# Designing a minibinder against a CopG family transcriptional regulator

The target is a CopG family transcriptional regulator from Cyanophyceae.

Target sequence: MAEEQIRVLIDSEQKRRFQIRCLEKGLKMSGVLRDFIENFLENKQPEAEAVKFLRLLASEERPTNTQIAQLGRDTGISEEKLMDICDRVIPPKSKRR

Starting binder sequence: SSERDRRFLRALVASVREEASEVRRRRLSPAGRARARQIVLEKAELLRVVAEALGIPLPEETLAEIRRRAQ

The two are predicted to dock like this:
Amino acid sequence: MAEEQIRVLIDSEQKRRFQIRCLEKGLKMSGVLRDFIENFLENKQPEAEAVKFLRLLASEERPTNTQIAQLGRDTGISEEKLMDICDRVIPPKSKRR
Amino acid sequence: SSERDRRFLRALVASVREEASEVRRRRLSPAGRARARQIVLEKAELLRVVAEALGIPLPEETLAEIRRRAQ
Repeated sequence: MAEEQIRVLIDSEQKRRFQIRCLEKGLKMSGVLRDFIENFLENKQPEAEAVKFLRLLASEERPTNTQIAQLGRDTGISEEKLMDICDRVIPPKSKRR
Repeated sequence: SSERDRRFLRALVASVREEASEVRRRRLSPAGRARARQIVLEKAELLRVVAEALGIPLPEETLAEIRRRAQ
């Protein structure tokens, strides 16, 4: 895994506001930028997919294993964690009782 | 817990918070408002489940604030 740097020149006041906004949201600046690059390259909308997932669970509709795999690709959340969430909310038939 | 996990939870919280605000703002019958409020409360509990599965602390104050918005 090779890592490299990207240098971006931005207005110093813009950088300060970005830092403050990240702090307010509990985010790291590097993480925000890294997520933007990943989403741009894959043309994904992870926040929208997260909301769709919550909507499914609130409707008591368990996503299929295929849908969970796709949600994992779209959101960047591990399939294991997504499955754990589903199991807690809507256990599969084989795990009931 | 990764930064992606925290962003995921934060997006869900923001969505439910906005939906809670919509309960009071929308023109709904009393029964319609009660139903909308119940949906928000159910989603608020789902936020707890998600946070627990991701290993991210979700302050009870956050959930309480969401419930107040939906009143």

All structures and binding outcomes here are computer predictions, drawn from a model's view of the interface rather than from measurement.

Trial 1. Q: Leu54, in the binder's second helix, rests against the target's Lys81. Were the binder to carry phenylalanine in place of Leu54, how would it fare relative to the starting design? A: It is predicted to fare worse, so leucine stays. The ring reaches the target's Ile77 and Ile85 as well as Lys81, but the binder's Val49 loses touch with the target's Val89. The extra bulk may disturb the seating of the helix, outweighing the added contacts.

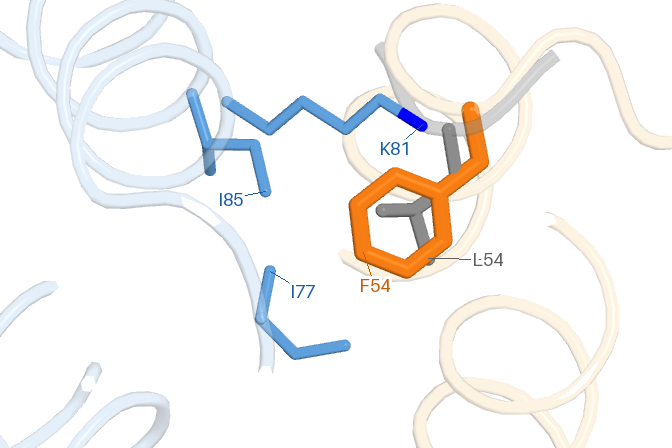
Phenylalanine (orange) in place of the binder's Leu54 (gray), with the target's Ile77, Lys81 and Ile85 in blue. Throughout, dashed lines are the polar contacts of just the one model drawn; a bond that most other predictions lack is treated as absent in the text.

Trial 2. Q: Arg7, in the binder's first helix, only grazes the target's Glu47. Does a variant with phenylalanine in place of Arg7 outperform the best design so far? A: No, it is predicted to underperform and is set aside. Phenylalanine lies against Glu47 more fully, but trading a positive charge for a nonpolar ring is probably a poor bargain beside an acidic residue.

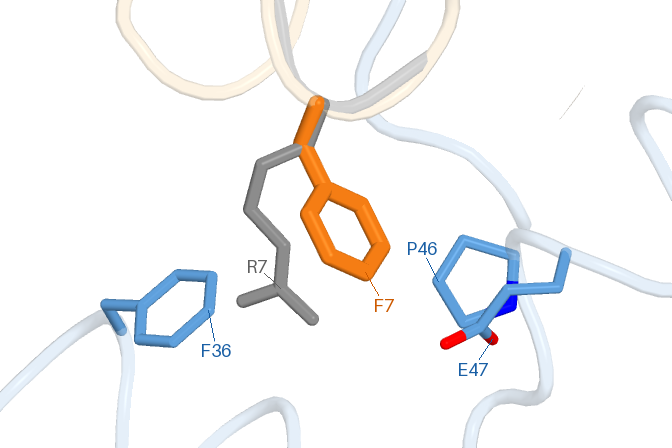
Phenylalanine in place of the binder's Arg7, with the old binder overlaid on the new pose and the target's Phe36, Pro46 and Glu47 shown.

Trial 3. Q: Leu46, in the binder's second helix, sits on a nonpolar patch formed by the target's Leu54, Leu57, Ala58 and Val89. Is alanine in place of Leu46 bad news for binding? A: Yes, the prediction is far worse, and the swap is dropped. The model cannot place this variant reliably, so its contacts are unknown. A lone methyl group may cover too little of the patch.

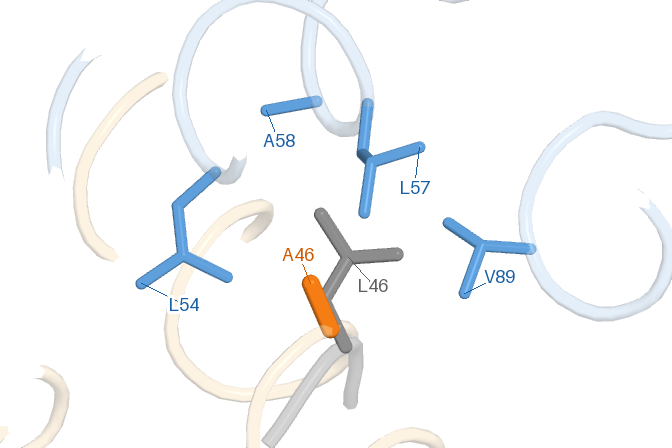
Alanine in place of the binder's Leu46, with the target's Leu54, Leu57, Ala58 and Val89.

Trial 4. Q: Arg4, in the binder's first helix, lies against Gly76 in a target loop. If we put alanine in place of Arg4, does binding go down? A: No, predicted binding holds about steady, and the swap is not adopted. The binder shifts its position, and alanine still meets Gly76. This contact seems to need neither the length nor the charge of arginine.

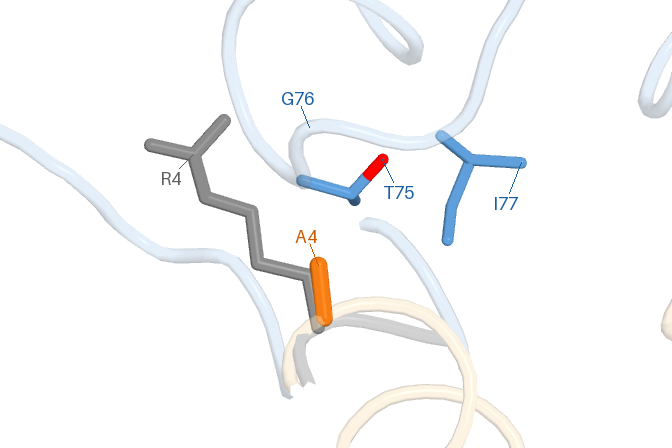
Alanine in place of the binder's Arg4, with the old binder overlaid on the new pose and the target's Thr75, Gly76 and Ile77 shown.

Trial 5. Q: The binder's Leu54 touches the target's Lys81. Is binding lower or higher with threonine in place of Leu54? A: It is predicted to be much lower, so leucine remains. No dependable arrangement of the complex emerges. Threonine is shorter, more polar and less comfortable in a helix. Together with the phenylalanine result, this suggests that the position depends on leucine's particular size and shape.

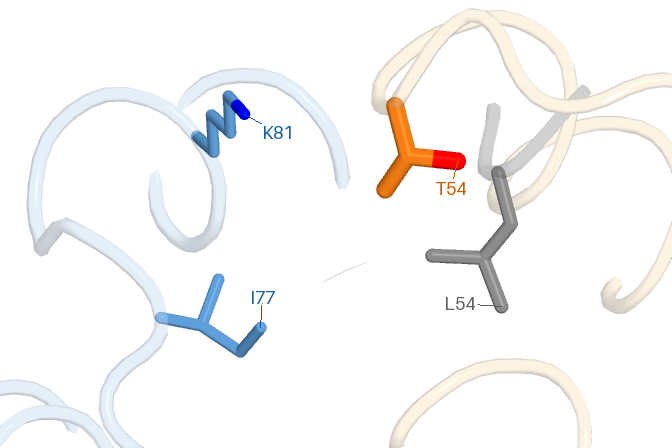
Threonine in place of the binder's Leu54, with the target's Ile77 and Lys81.

Trial 6. Q: Leu47, in the binder's second helix, makes only glancing contact with the target's Leu54. What does methionine in place of Leu47 do to complex formation? A: Complex formation is predicted to be strongly disfavored, and the swap is discarded. The modelled complex is uncertain, and the slight original contact does not explain so large a loss. Leucine may help hold the binder's own helices together.

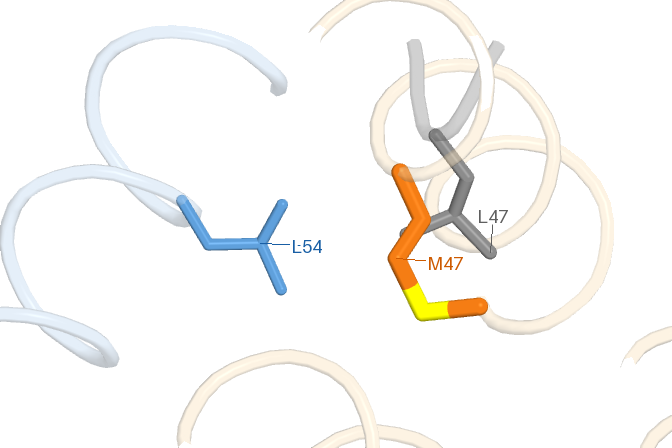
Methionine in place of the binder's Leu47, with the target's Leu54.

Trial 7. Q: The binder's Leu46 covers the target's Leu54, Leu57, Ala58 and Val89. With phenylalanine in place of Leu46, how would the binder compare with the best design so far? A: It is expected to do far worse, so the design is unchanged. The model finds no convincing way to seat it. Phenylalanine is nonpolar like the patch, but its broad, rigid ring may not fit the available space.

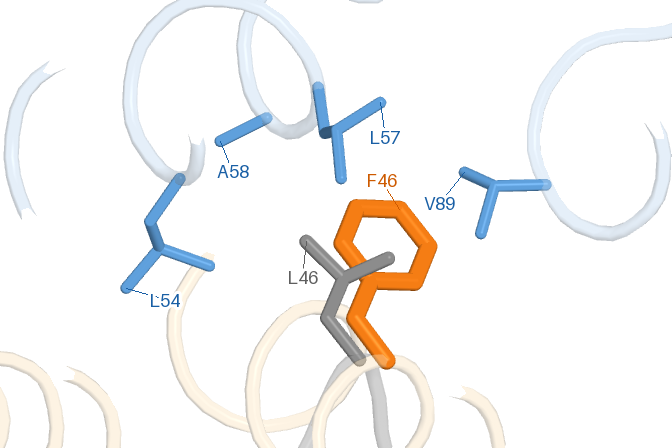
Phenylalanine in place of the binder's Leu46, with the target's Leu54, Leu57, Ala58 and Val89.

Trial 8. Q: Ala11, in the binder's first helix, touches the target's Glu47. Is it fair to say that arginine in place of Ala11 beats the best design so far? A: No, it is predicted to bind worse and is not kept. Arginine still touches Glu47 but forms no salt bridge with it. The binder moves, and its Arg7 gains a salt bridge with the target's Glu38. The new placement may cost more than that pairing returns.

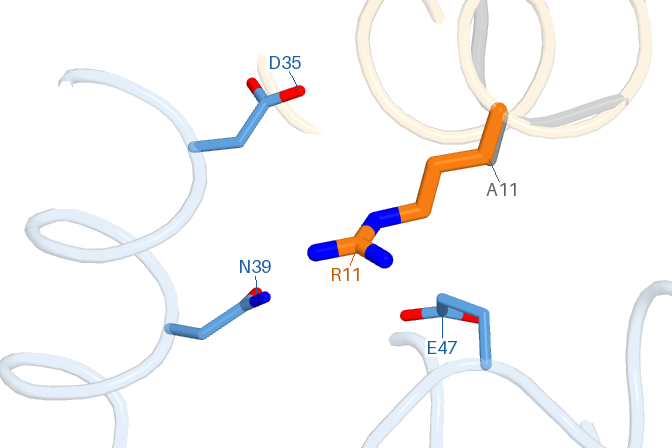
Arginine in place of the binder's Ala11, with the old binder overlaid on the new pose and the target's Asp35, Asn39 and Glu47 shown.

Trial 9. Q: Is tryptophan in place of the binder's Leu46, which rests on the nonpolar patch around the target's Leu57, bad news for binding? A: Yes, predicted binding is far worse, and leucine stays. The structure is too uncertain to show new contacts. As with phenylalanine, the likely trouble is an aromatic ring crowding the patch.

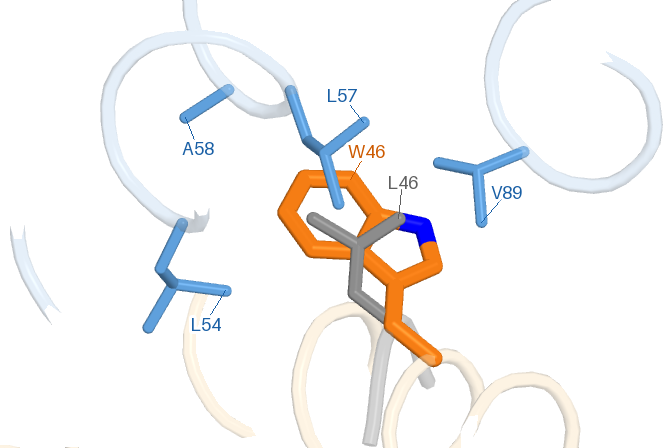
Tryptophan in place of the binder's Leu46, with the target's Leu54, Leu57, Ala58 and Val89.

Trial 10. Q: If we put lysine in place of the binder's Leu46, against that same nonpolar target patch, does binding go down? A: No, it is predicted to hold roughly steady, though the swap is not carried forward. Lysine keeps contact with the target's Leu57, Ala58 and Val89 and lets go of the target's Leu54. Its slim, flexible carbon chain can probably stand in for leucine while the charged tip points toward water.

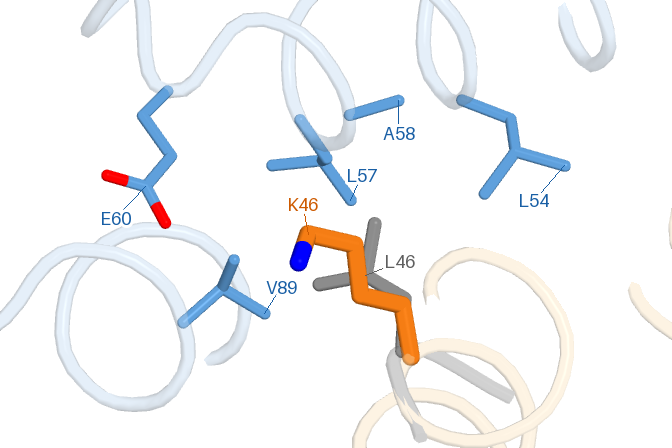
Lysine in place of the binder's Leu46, with the target's Leu54, Leu57, Ala58, Glu60 and Val89.

Trial 11. Q: Val16, in the binder's first helix, just brushes the target's Leu54. Is binding lower or higher with methionine in place of Val16? A: Computed binding is far lower, so valine is retained. The variant has no trustworthy placement on the target. The longer side chain may crowd the interface or the binder's own core, but the contacts do not settle the cause.

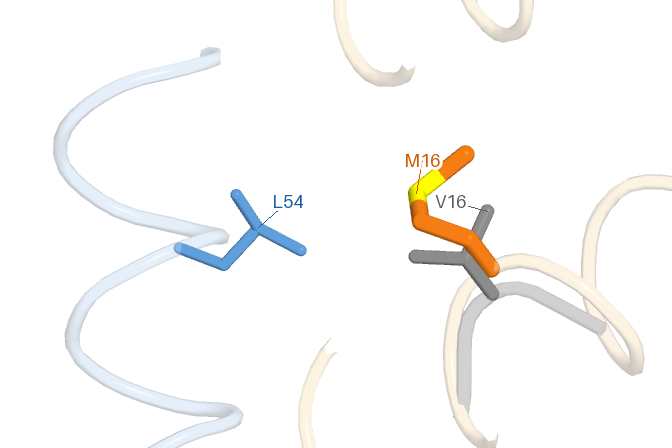
Methionine in place of the binder's Val16, with the target's Leu54.

Trial 12. Q: Ser15, in the binder's first helix, lightly touches the target's Val51. What would you predict for complex formation with valine in place of Ser15? A: It is predicted to be strongly disfavored, and serine stays. The model gives no reliable picture of the complex. Although valine matches its nonpolar neighbor chemically, its branched side chain may need more room than this spot allows.

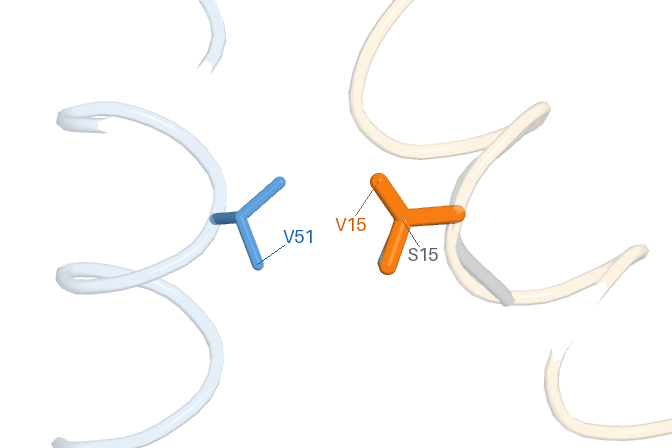
Valine in place of the binder's Ser15, with the variant overlaid on the earlier design's pose and the target's Val51 shown.

Trial 13. Q: Ala53, in the binder's second helix, rests against the target's Ile85 and Arg88. Were the binder to carry valine in place of Ala53, how would it fare? A: It is predicted to fare far better, and it becomes the best design so far. Valine keeps those contacts and also reaches the target's Lys81 and Asp84. Its added methyl groups probably fill space that alanine leaves open along the target helix, against Ile85 and the carbon portions of the charged side chains.

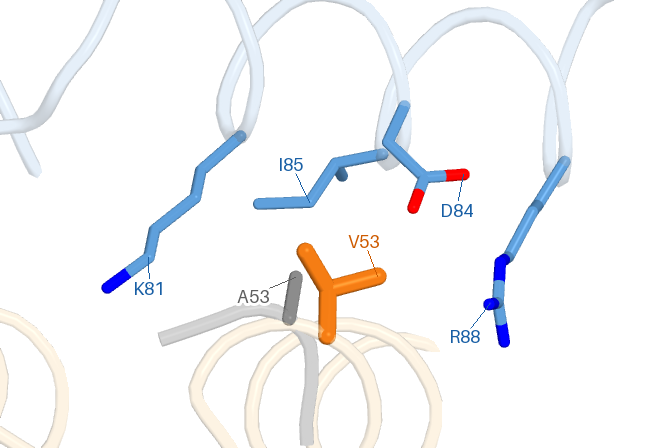
Valine in place of the binder's Ala53, with the target's Lys81, Asp84, Ile85 and Arg88.

Trial 14. Q: In the binder that now carries Val53, Ala11 touches the target's Glu47. Does tryptophan in place of Ala11 outperform the best design so far? A: Yes, it is predicted to bind better, and Trp11 is carried forward with Val53. Tryptophan lies against the target's Pro46 and Glu47, while the binder's Arg7 gains a hydrogen bond to the backbone of the target's Thr75. Aromatic rings often sit well on proline. Since arginine fares worse here, albeit without Val53, a broad, flat face probably matters more than size alone.

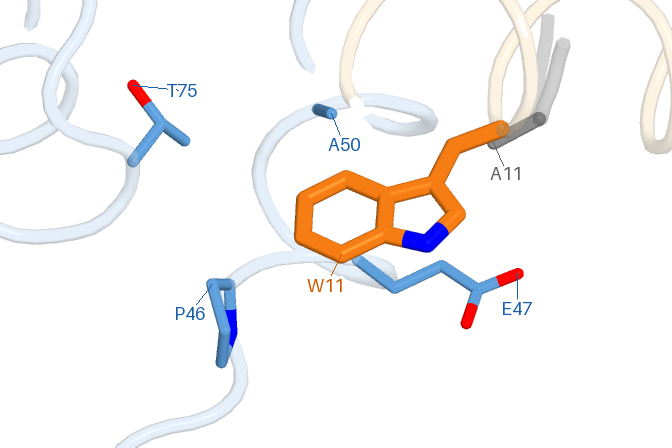
Tryptophan in place of the binder's Ala11, with the target's Pro46, Glu47, Ala50 and Thr75.

Trial 15. Q: Val49, in the binder's second helix, now leans on the target's Arg88. Is isoleucine in place of Val49 bad news for binding? A: No, the prediction is about the same, neither good news nor bad, so valine stays. Isoleucine touches the target's Val89 as well as Arg88, but the added contact may bury too little surface to matter.

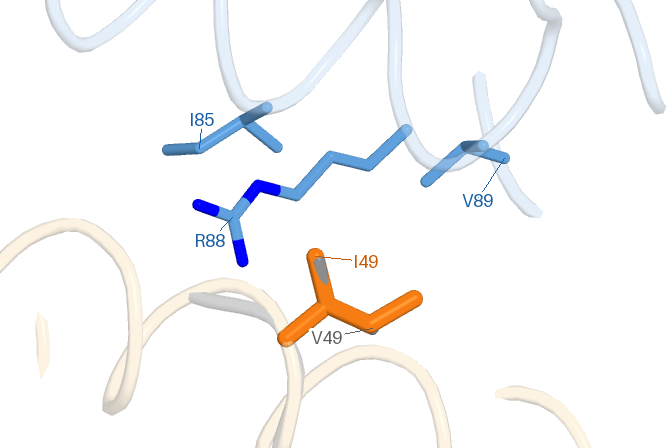
Isoleucine in place of the binder's Val49, with the old binder overlaid on the new pose and the target's Ile85, Arg88 and Val89 shown.

Trial 16. Q: The binder's Leu46 still covers the target's Leu54, Leu57, Ala58 and Val89. If we introduce threonine in place of Leu46, does binding drop? A: No, modelled binding stays about level, and the swap is not adopted. Threonine touches only the target's Leu54 and Leu57, but the binder's Val49 picks up the target's Ile85 and Val89, which may compensate. Val53 and Trp11, absent from the earlier trials at this position, may also make the design more forgiving.

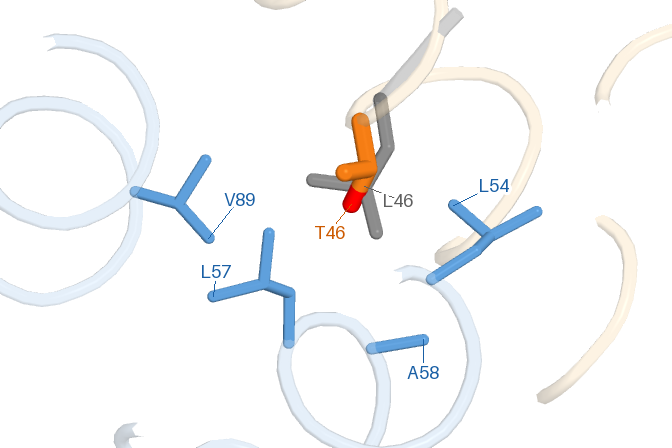
Threonine in place of the binder's Leu46, with the target's Leu54, Leu57, Ala58 and Val89.

Trial 17. Q: Glu42, in the binder's second helix, scarcely reaches the target's Ala58. Is binding lower or higher with lysine in place of Glu42? A: Neither; it is predicted to be essentially the same, and glutamate remains. Lysine makes fuller contact with Ala58. That reversing the charge changes so little suggests a tolerant position at the rim of the interface.

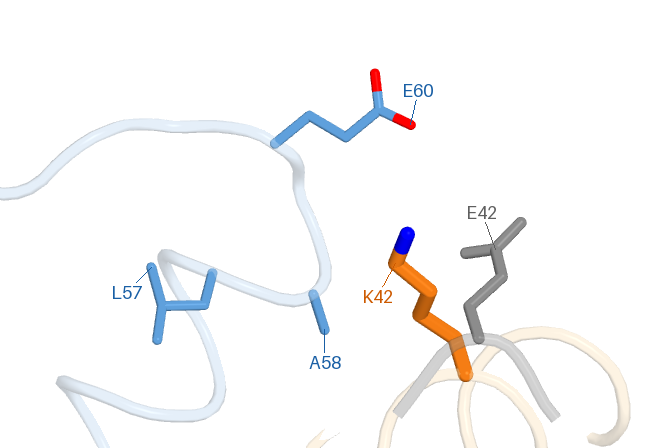
Lysine in place of the binder's Glu42, with the target's Leu57, Ala58 and Glu60.

The best design overall carries valine in place of Ala53 and tryptophan in place of Ala11. It is predicted to bind far better than the starting design, and its interface is modelled with confidence.

Final binder sequence: SSERDRRFLRWLVASVREEASEVRRRRLSPAGRARARQIVLEKAELLRVVAEVLGIPLPEETLAEIRRRAQ

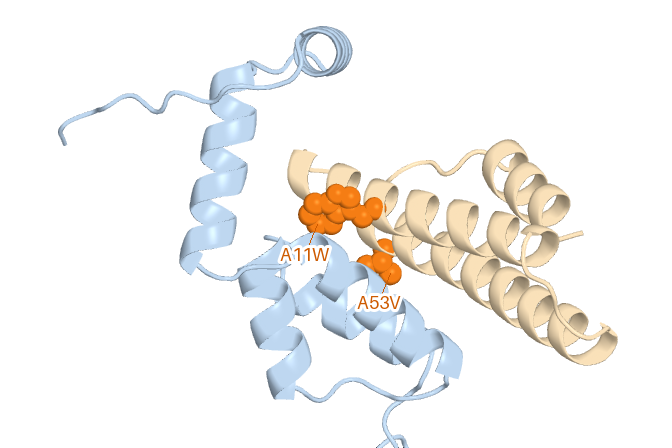
The whole final complex, with the target in pale blue, the binder in pale orange and the binder's Trp11 and Val53 side chains as orange spheres.

The predictions favor a binder that lays closely fitting, mostly nonpolar side chains from two helices against this target. On the first helix, Phe8 sits among the target's Ala50, Phe53, Thr75, Ile77 and Leu82, Leu12 meets the target's Ala50 and Leu54, and Asp5 forms a salt bridge with the target's Lys81. On the second, Lys43 lies against the target's Leu54 and Ala58, and Glu52 pairs with the target's Arg88. These binder positions are untested, so their importance is inferred from the modelled structure alone.

The predicted gains come from a compact, branched nonpolar side chain at binder position 53, facing the target helix around Ile85, and a broad aromatic one at position 11, over the target's Pro46 and Glu47. Binder position 46 appears to need a medium-sized or flexible side chain: leucine serves, lysine is about equal, and so is threonine in the improved design, whereas alanine and aromatic rings fare far worse. Leucine is the best of the residues tried at binder position 54, and positions 4, 42 and 49 tolerate their swaps without benefit.

The predictions argue against phenylalanine at binder position 7 and arginine at 11, and strongly against valine at 15 and methionine at 16 or 47. A residue that hardly touches the target is not necessarily free to change, and added contact seems to help only where the side chain suits the space.